Antibody Fv replacements against an Amycolatopsis ANTAR domain-containing protein

The binder covered a mostly helical surface of the target, an ANTAR domain-containing protein from Amycolatopsis, where acidic and basic side chains lay among aromatic ones. All structures and binding outcomes here were computed, not measured.

Target sequence: MSETTLSPAASSGSPDPTDDVVAMRDRLRFYRSRAEQLQYALDHRLPIEQAKGILAERYQIDIDAAFELLRSFCRNNNMKIHDVARTLVVQPSEGDRRISC

Starting heavy and light chains: VH: EVQLVESGGNLVQPGGSLRLSCEVSGFTVSDYAMSWVRQAPGQGLEWLSIIYKRGSTDYAESVKDRFTISRPDSKNTLYLQMNSLRAEDTGTYFCAREDEEYYGILDVWGQGTTVTVSS VL: DIQMTQSPSSLSASVGDRVTITCQASQDISNDLNWYQQKPGKAPKLLIYGAKFLQTGVSSKFSGSGSGTHFTLTISSLQPEDIATYYCQQDDAGPTSFGGGTKVEIK

Co-folded model of the target and the binder:
Amino acid sequence: MSETTLSPAASSGSPDPTDDVVAMRDRLRFYRSRAEQLQYALDHRLPIEQAKGILAERYQIDIDAAFELLRSFCRNNNMKIHDVARTLVVQPSEGDRRISC
Amino acid sequence: EVQLVESGGNLVQPGGSLRLSCEVSGFTVSDYAMSWVRQAPGQGLEWLSIIYKRGSTDYAESVKDRFTISRPDSKNTLYLQMNSLRAEDTGTYFCAREDEEYYGILDVWGQGTTVTVSS
Amino acid sequence: DIQMTQSPSSLSASVGDRVTITCQASQDISNDLNWYQQKPGKAPKLLIYGAKFLQTGVSSKFSGSGSGTHFTLTISSLQPEDIATYYCQQDDAGPTSFGGGTKVEIK
Repeated sequence: MSETTLSPAASSGSPDPTDDVVAMRDRLRFYRSRAEQLQYALDHRLPIEQAKGILAERYQIDIDAAFELLRSFCRNNNMKIHDVARTLVVQPSEGDRRISC
Repeated sequence: EVQLVESGGNLVQPGGSLRLSCEVSGFTVSDYAMSWVRQAPGQGLEWLSIIYKRGSTDYAESVKDRFTISRPDSKNTLYLQMNSLRAEDTGTYFCAREDEEYYGILDVWGQGTTVTVSS
Repeated sequence: DIQMTQSPSSLSASVGDRVTITCQASQDISNDLNWYQQKPGKAPKLLIYGAKFLQTGVSSKFSGSGSGTHFTLTISSLQPEDIATYYCQQDDAGPTSFGGGTKVEIK
């Protein structure tokens, strides 16, 4: 159960080649913007969620506590959270040494 | 309706202490990271402190060891205890809620309470 | 700590004008730049996050651009309700920091 047909809004009235170009440009802009928003969300969520899981398992703490540890470490050491998270995912032993208190 | 209301701003002498309150409605304060941000008269915004969902805290270097953020479990209220106040602490103090999905982004703010530190 | 420099510090423009405000970071902050609007006597309000994404409920007359160290906020057609001070904020590294603000007025 799910059949959804999406069509771009069609202009009414006399056909005008500039109207077709404008409508096509607007549709391209919409999908580009949506793709960029999804990419931004992935960049902010995925490496950090993976790092939270690694820290939670390593230190036997819950996910929220792991996130707070990661954020506090980065804030107090002037570090980018995404860089630290990616380091933990790729090289867990190196990242663990930098995070452990 | 989500709302933050600050209070407790007052005139104090240098070296004095003051406690600010932020009453929260429309959500449970412990479900979000919460911050204090100040604005000196005619100046920009300065982040001061955060309390995370699980209760751990961080502070800007300018207020570390003088200010304490807290969130008692039995109240839906955020506090900022300010000690050893200085003239440069004069300003409007806002509490702000961090967005649930995009950390670091302050999506809800109170209207602020004004602190004046002067002889 | 990352220093955020906004320019101009203030500007006046006519109703209907296109207004551009800039924000420059002391180091690369990728696209982790947010814009806030603070109307006189009011609290700040989030407009733009991630350099260019419009917050829910914010007019599409606002747009953001940039990455790295140079960012802009654009108001496509200035109206009286847009009289405010606009602040950028980085949330990429270390303690979050704000720009000094750009005050926008109508002449």

Numbering ran sequentially along each chain. Binder residues are marked heavy or light.

Trial 1. As a variant of the starting design, heavy R to K at position 54 was predicted to bind about equally well. Lysine kept the CDR-H2 arginine's salt bridge to target D62 and its contacts with D64 and E68, and also touched A65. The exchange preserved a positive charge beside an acidic patch and was not kept.

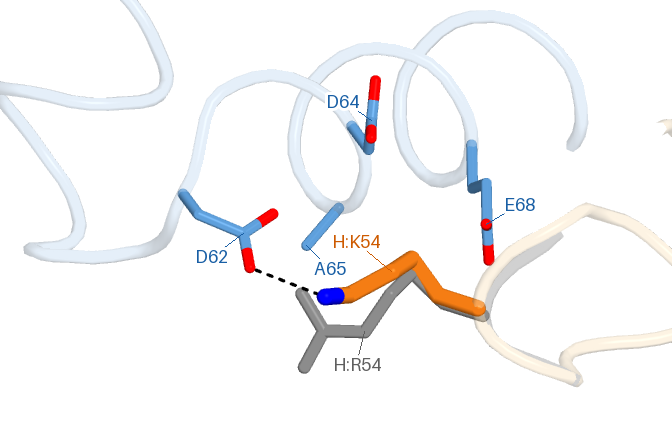
Heavy R to K at position 54 with target D62, D64, A65 and E68; close-ups show old side chains gray, new ones orange and target residues blue. Each close-up shows one of several predicted models, with close polar atoms joined by dashes; the text goes by what most predictions agree on, which may be fewer bonds.

Trial 2. Heavy E to R at position 101 was roughly neutral for predicted binding. Both CDR-H3 side chains only grazed target R45, which may explain why reversing the charge mattered little. Glutamate stayed.

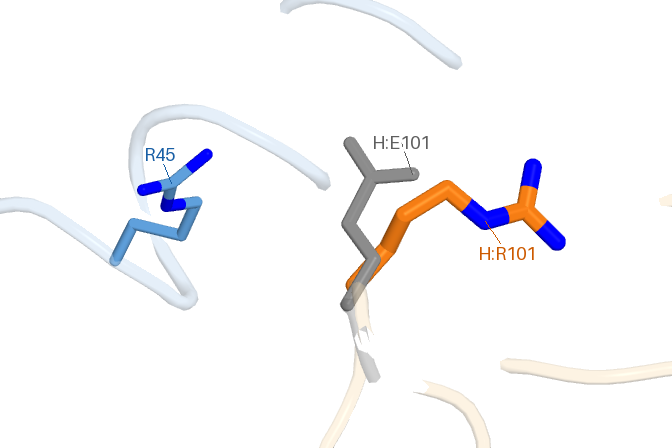
Heavy E to R at position 101 with target R45.

Trial 3. With light G to F at position 50, the binder was expected to bind about the same. The CDR-L2 glycine had hardly reached target Y40, whereas the ring lay against Y40 and H44. Heavy Y102 and light Y49 lost their Y40 contacts, so the replacement seemed to trade packing rather than add it. It was dropped.

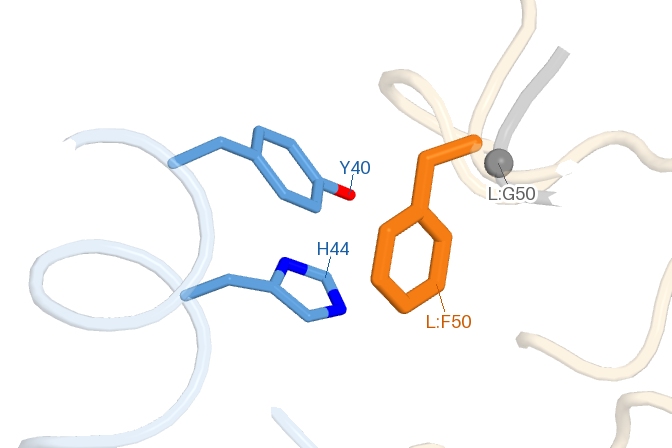
Light G to F at position 50 with target Y40 and H44.

Trial 4. Heavy G in place of R at position 54 was modelled as about affinity-neutral. The salt bridge to target D62 and the side-chain packing disappeared, leaving the backbone hydrogen bond to E68. The positive charge therefore appeared dispensable, though the starting design remained the best so far.

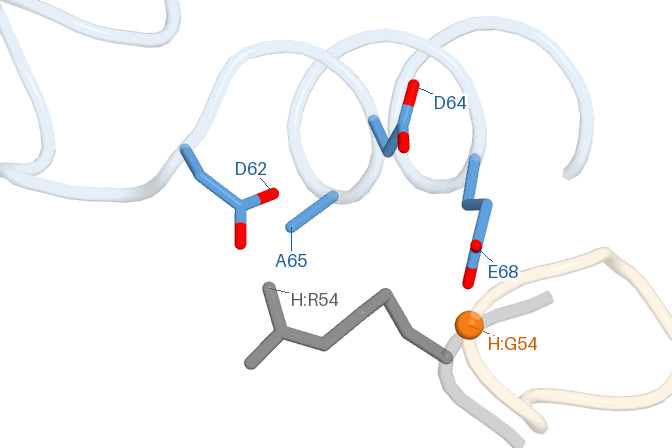
Heavy R to G at position 54 with target D62, D64, A65 and E68.

Trial 5. Light G to P at position 94 was expected to raise affinity. Glycine in CDR-L3 had only skimmed target C74, R75, N78 and M79, while proline settled against C74 and R75. Its ring supplied nonpolar surface and probably stiffened the loop. This became the best design so far.

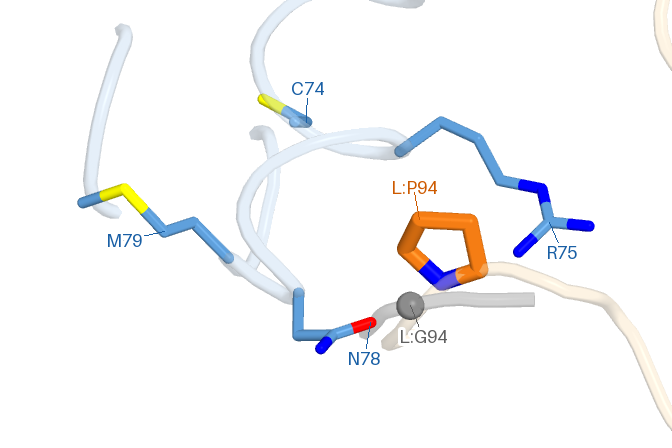
Light G to P at position 94 with target C74, R75, N78 and M79.

Trial 6. The binder was changed by heavy K to P at position 53, and a large predicted impairment followed. Lysine had formed a salt bridge with target D64; the variant could not be placed reliably on the target. Proline removed both the charge and a backbone NH, and may have distorted CDR-H2. Lysine stayed.

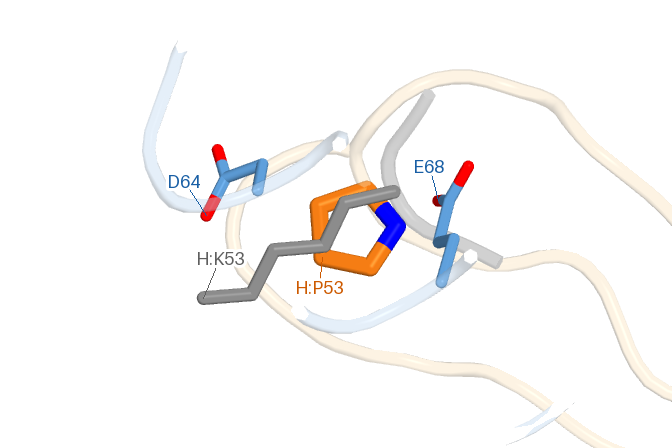
Heavy K to P at position 53 with target D64 and E68.

Trial 7. Heavy E to W at position 101 gave a weaker predicted binder than the best design so far, and was dropped. Glutamate by then formed a salt bridge with target R45, which tryptophan could only lean against. CDR-H2 contacts with target D64 and E68 also thinned. Since arginine had been tolerated earlier, the bulky ring may have mattered more than the lost charge.

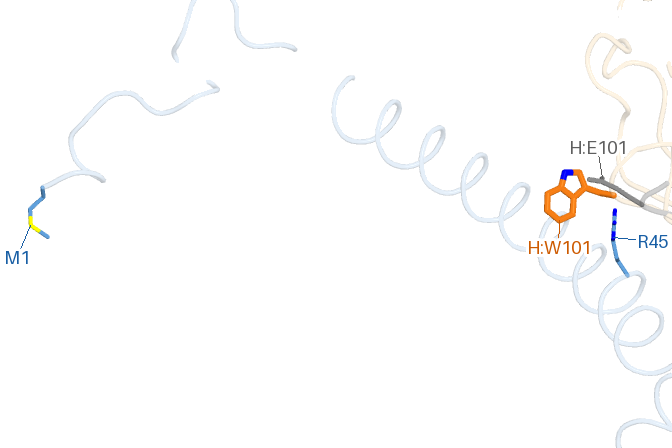
Heavy E to W at position 101 with target M1 and R45.

Trial 8. Heavy R to Q at position 54, together with light Y to E at position 49, was strongly unfavorable for predicted binding. Arginine had paired with target D62 and the framework tyrosine had rested against target Y40; no dependable complex emerged without them. Position 54 had tolerated even glycine, casting suspicion on the exchange of an aromatic ring for an acid, but neither replacement was tested alone. Both were discarded.

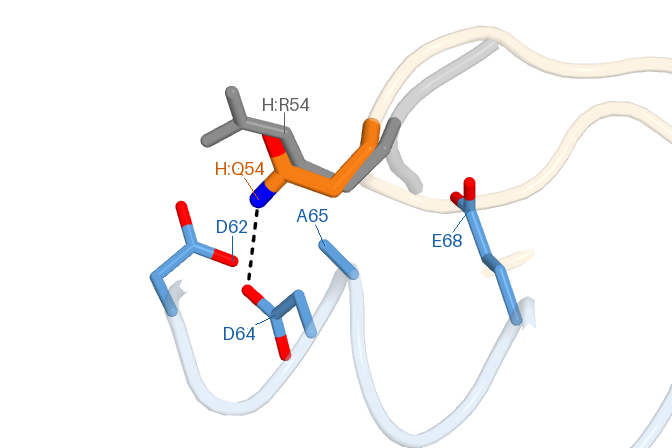
Heavy R to Q at position 54 with target D62, D64, A65 and E68.

Trial 9. With heavy S to R at position 56, modelled binding stayed about the same. The CDR-H2 serine's side-chain hydrogen bond to target E68 gave way to packing against E68 and S72, while the backbone bond persisted. No salt bridge formed despite the opposite charges, and serine stayed.

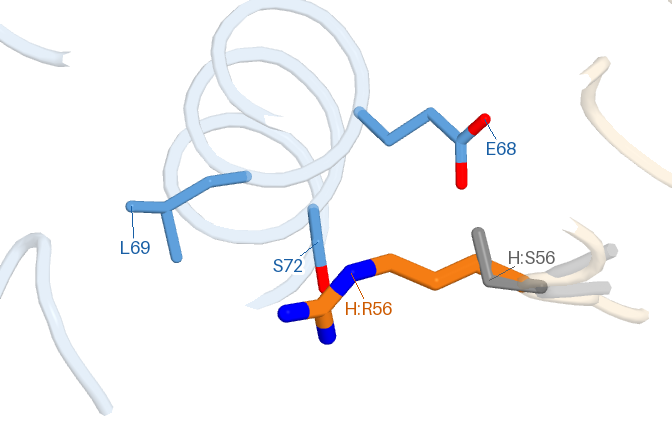
Heavy S to R at position 56 with target E68, L69 and S72.

Trial 10. Heavy D to K at position 58 was computed to be sharply affinity-reducing. The CDR-H2 aspartate had made a salt bridge with target R75, and the variant's binding mode was too uncertain to interpret. Lysine presumably replaced that attraction with repulsion, and it was dropped.

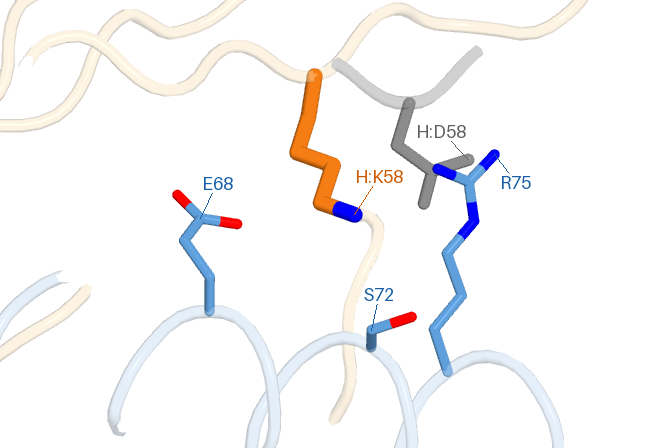
Heavy D to K at position 58 with target E68, S72 and R75.

Trial 11. Heavy G to N at position 55 was expected to leave affinity roughly intact. Both residues sat at the fringe of target E68, so the added amide apparently found no partner. Glycine stayed.

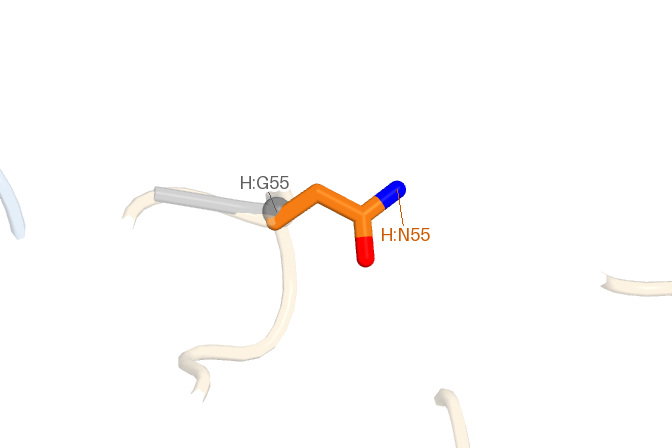
Heavy G to N at position 55, with no target residue near enough to draw.

Trial 12. Light A to Y at position 93 brought a predicted enhancement of binding. Alanine in CDR-L3 had scarcely met target K80, whereas tyrosine spread across the loop of N78, M79 and K80, plausibly burying more surface. The salt bridge with K80 passed from light D92 to light D28. This became the best design so far.

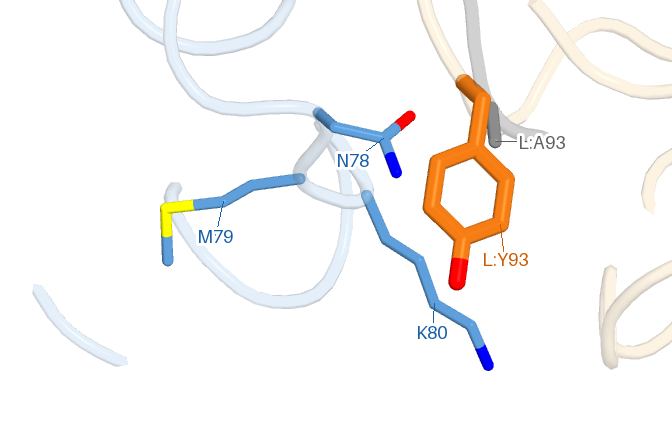
Light A to Y at position 93 with target N78, M79 and K80.

Trial 13. The variant with heavy E to D at position 101 and heavy Y to F at position 103 was a comparable binder in prediction. Aspartate preserved the salt bridge to target R45, and phenylalanine kept the CDR-H3 ring against target F67, R71 and I81. The hydroxyl seemed unnecessary in this design. Neither replacement was kept.

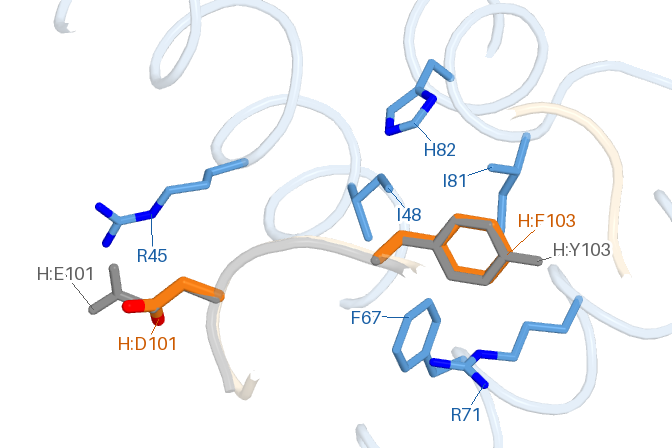
Heavy E to D at position 101 and Y to F at position 103 with target R45, I48, F67, R71, I81 and H82.

Trial 14. Heavy A to I at position 33, with heavy R to K at position 54, was favorable for predicted binding. Isoleucine in CDR-H1 reached target F67, where alanine had made no lasting contact, and heavy Y52 joined it. Lysine touched target D62 without arginine's salt bridge, and heavy Y103 gained a hydrogen bond to target E49. Lysine alone had been neutral earlier, hinting at the new hydrophobic contact, but isoleucine was never isolated. Both entered the best design so far.

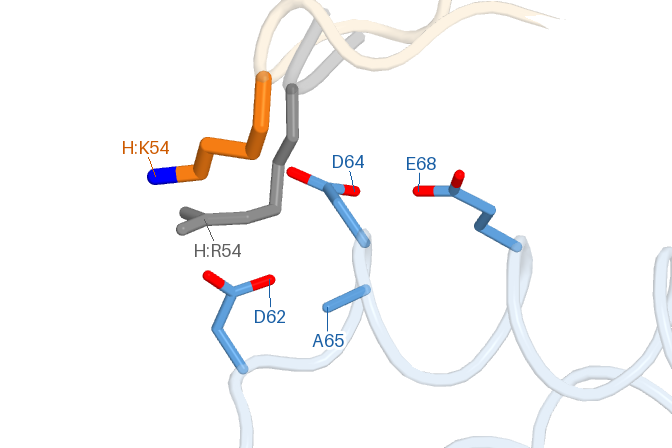
Heavy R to K at position 54 with target D62, D64, A65 and E68.

Trial 15. With heavy D to Y at position 58 and light I to W at position 29, the binder was predicted to bind far worse. Tyrosine hydrogen-bonded to target S72 and lay against R75, but forfeited the salt bridge. Light position 29, in CDR-L1, only brushed target K80 before and after. Losing the acid fitted trial 10, although tryptophan could also have disturbed its loop. Both were dropped.

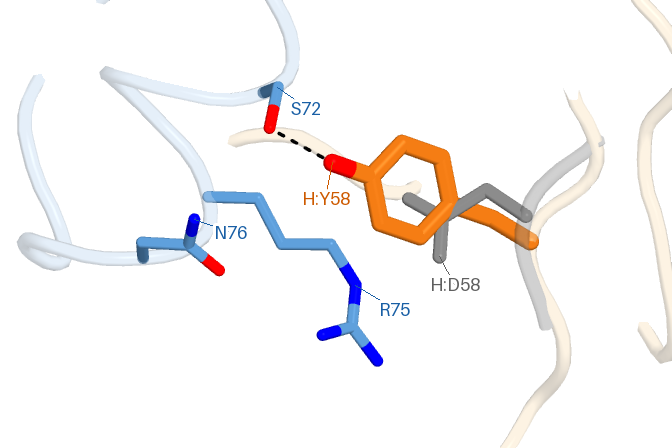
Heavy D to Y at position 58 with target S72, R75 and N76.

Trial 16. Heavy S to T at position 56 was modelled as nearly affinity-neutral. Threonine retained the hydroxyl and its hydrogen bond to target E68, adding some packing without evident benefit. Serine stayed.

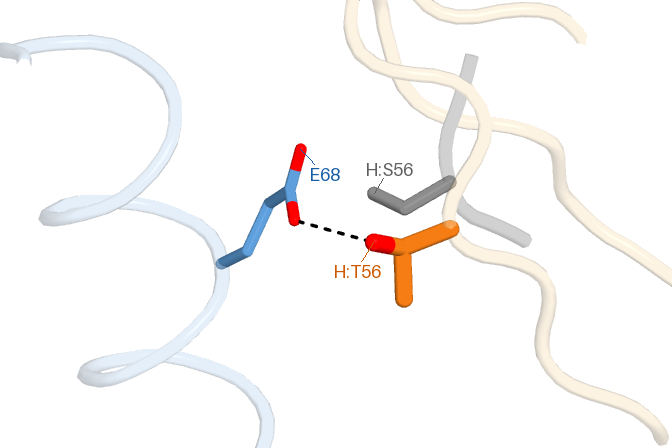
Heavy S to T at position 56 with target E68.

Trial 17. Heavy T to V at position 57 and light D to Q at position 32 were together expected to leave affinity much as it was. Neither residue at heavy position 57 engaged the target steadily. In CDR-L1, glutamine kept hydrogen bonds to target Y40 and H44 and exchanged the one to H82 for packing, suggesting that a neutral polar group sufficed. Neither was kept.

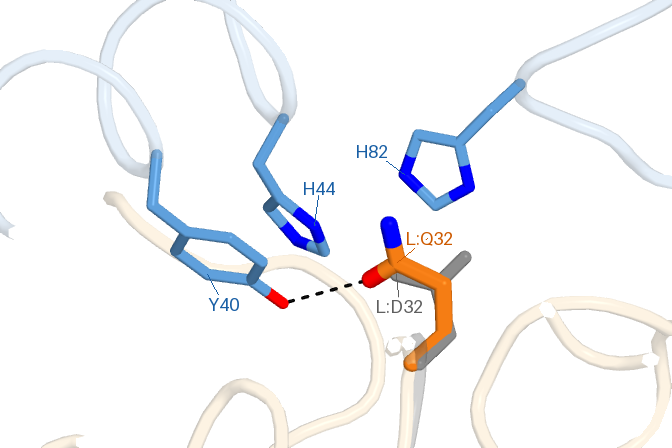
Light D to Q at position 32 with target Y40, H44 and H82.

Trial 18. The binder was changed by heavy Y to R at position 52, and predicted binding weakened. The CDR-H2 tyrosine had lain against target F67, E68 and R71. Arginine lost F67 and brought a positive charge close to R71, and both effects probably hurt. Tyrosine stayed.

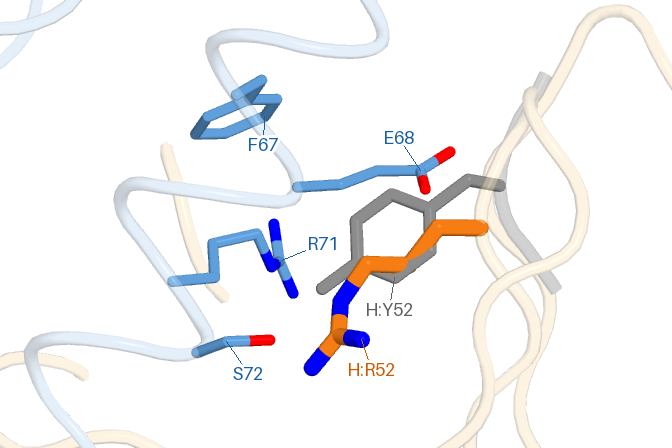
Heavy Y to R at position 52 with target F67, E68, R71 and S72.

The best design overall came from trial 14 and carried heavy I33 and K54 with light Y93 and P94. It was predicted to bind far better than the start, with a confidently modelled interface.

Final sequences: VH: EVQLVESGGNLVQPGGSLRLSCEVSGFTVSDYIMSWVRQAPGQGLEWLSIIYKKGSTDYAESVKDRFTISRPDSKNTLYLQMNSLRAEDTGTYFCAREDEEYYGILDVWGQGTTVTVSS VL: DIQMTQSPSSLSASVGDRVTITCQASQDISNDLNWYQQKPGKAPKLLIYGAKFLQTGVSSKFSGSGSGTHFTLTISSLQPEDIATYYCQQDDYPPTSFGGGTKVEIK

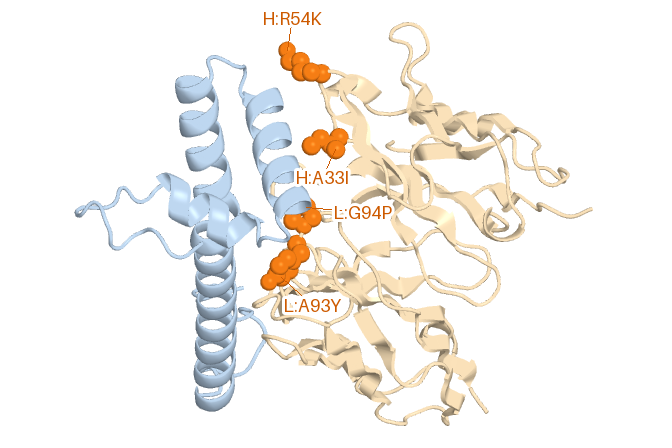
The final complex, with the target pale blue, the binder pale orange and side chains differing from the start as orange spheres.

Against this target, the predictions favored added packing within a framework of complementary charges. Light position 94 suited proline against target C74 and R75, and light position 93 suited tyrosine across target N78 to K80. Target F67 was best served by hydrophobic neighbors: aromatic rings at heavy positions 52 and 103, and probably isoleucine at heavy position 33. An acid at heavy position 58 facing target R75, lysine at heavy position 53 near target D64 and tyrosine at light position 49 beside target Y40 all appeared worth preserving. Heavy E98 paired with target R71 but was never varied, while heavy positions 54 to 56 tolerated several side chains. The predictions argued against positive charge at heavy positions 52 and 58, proline at heavy position 53, tryptophan at heavy position 101 and, less certainly, an acid at light position 49.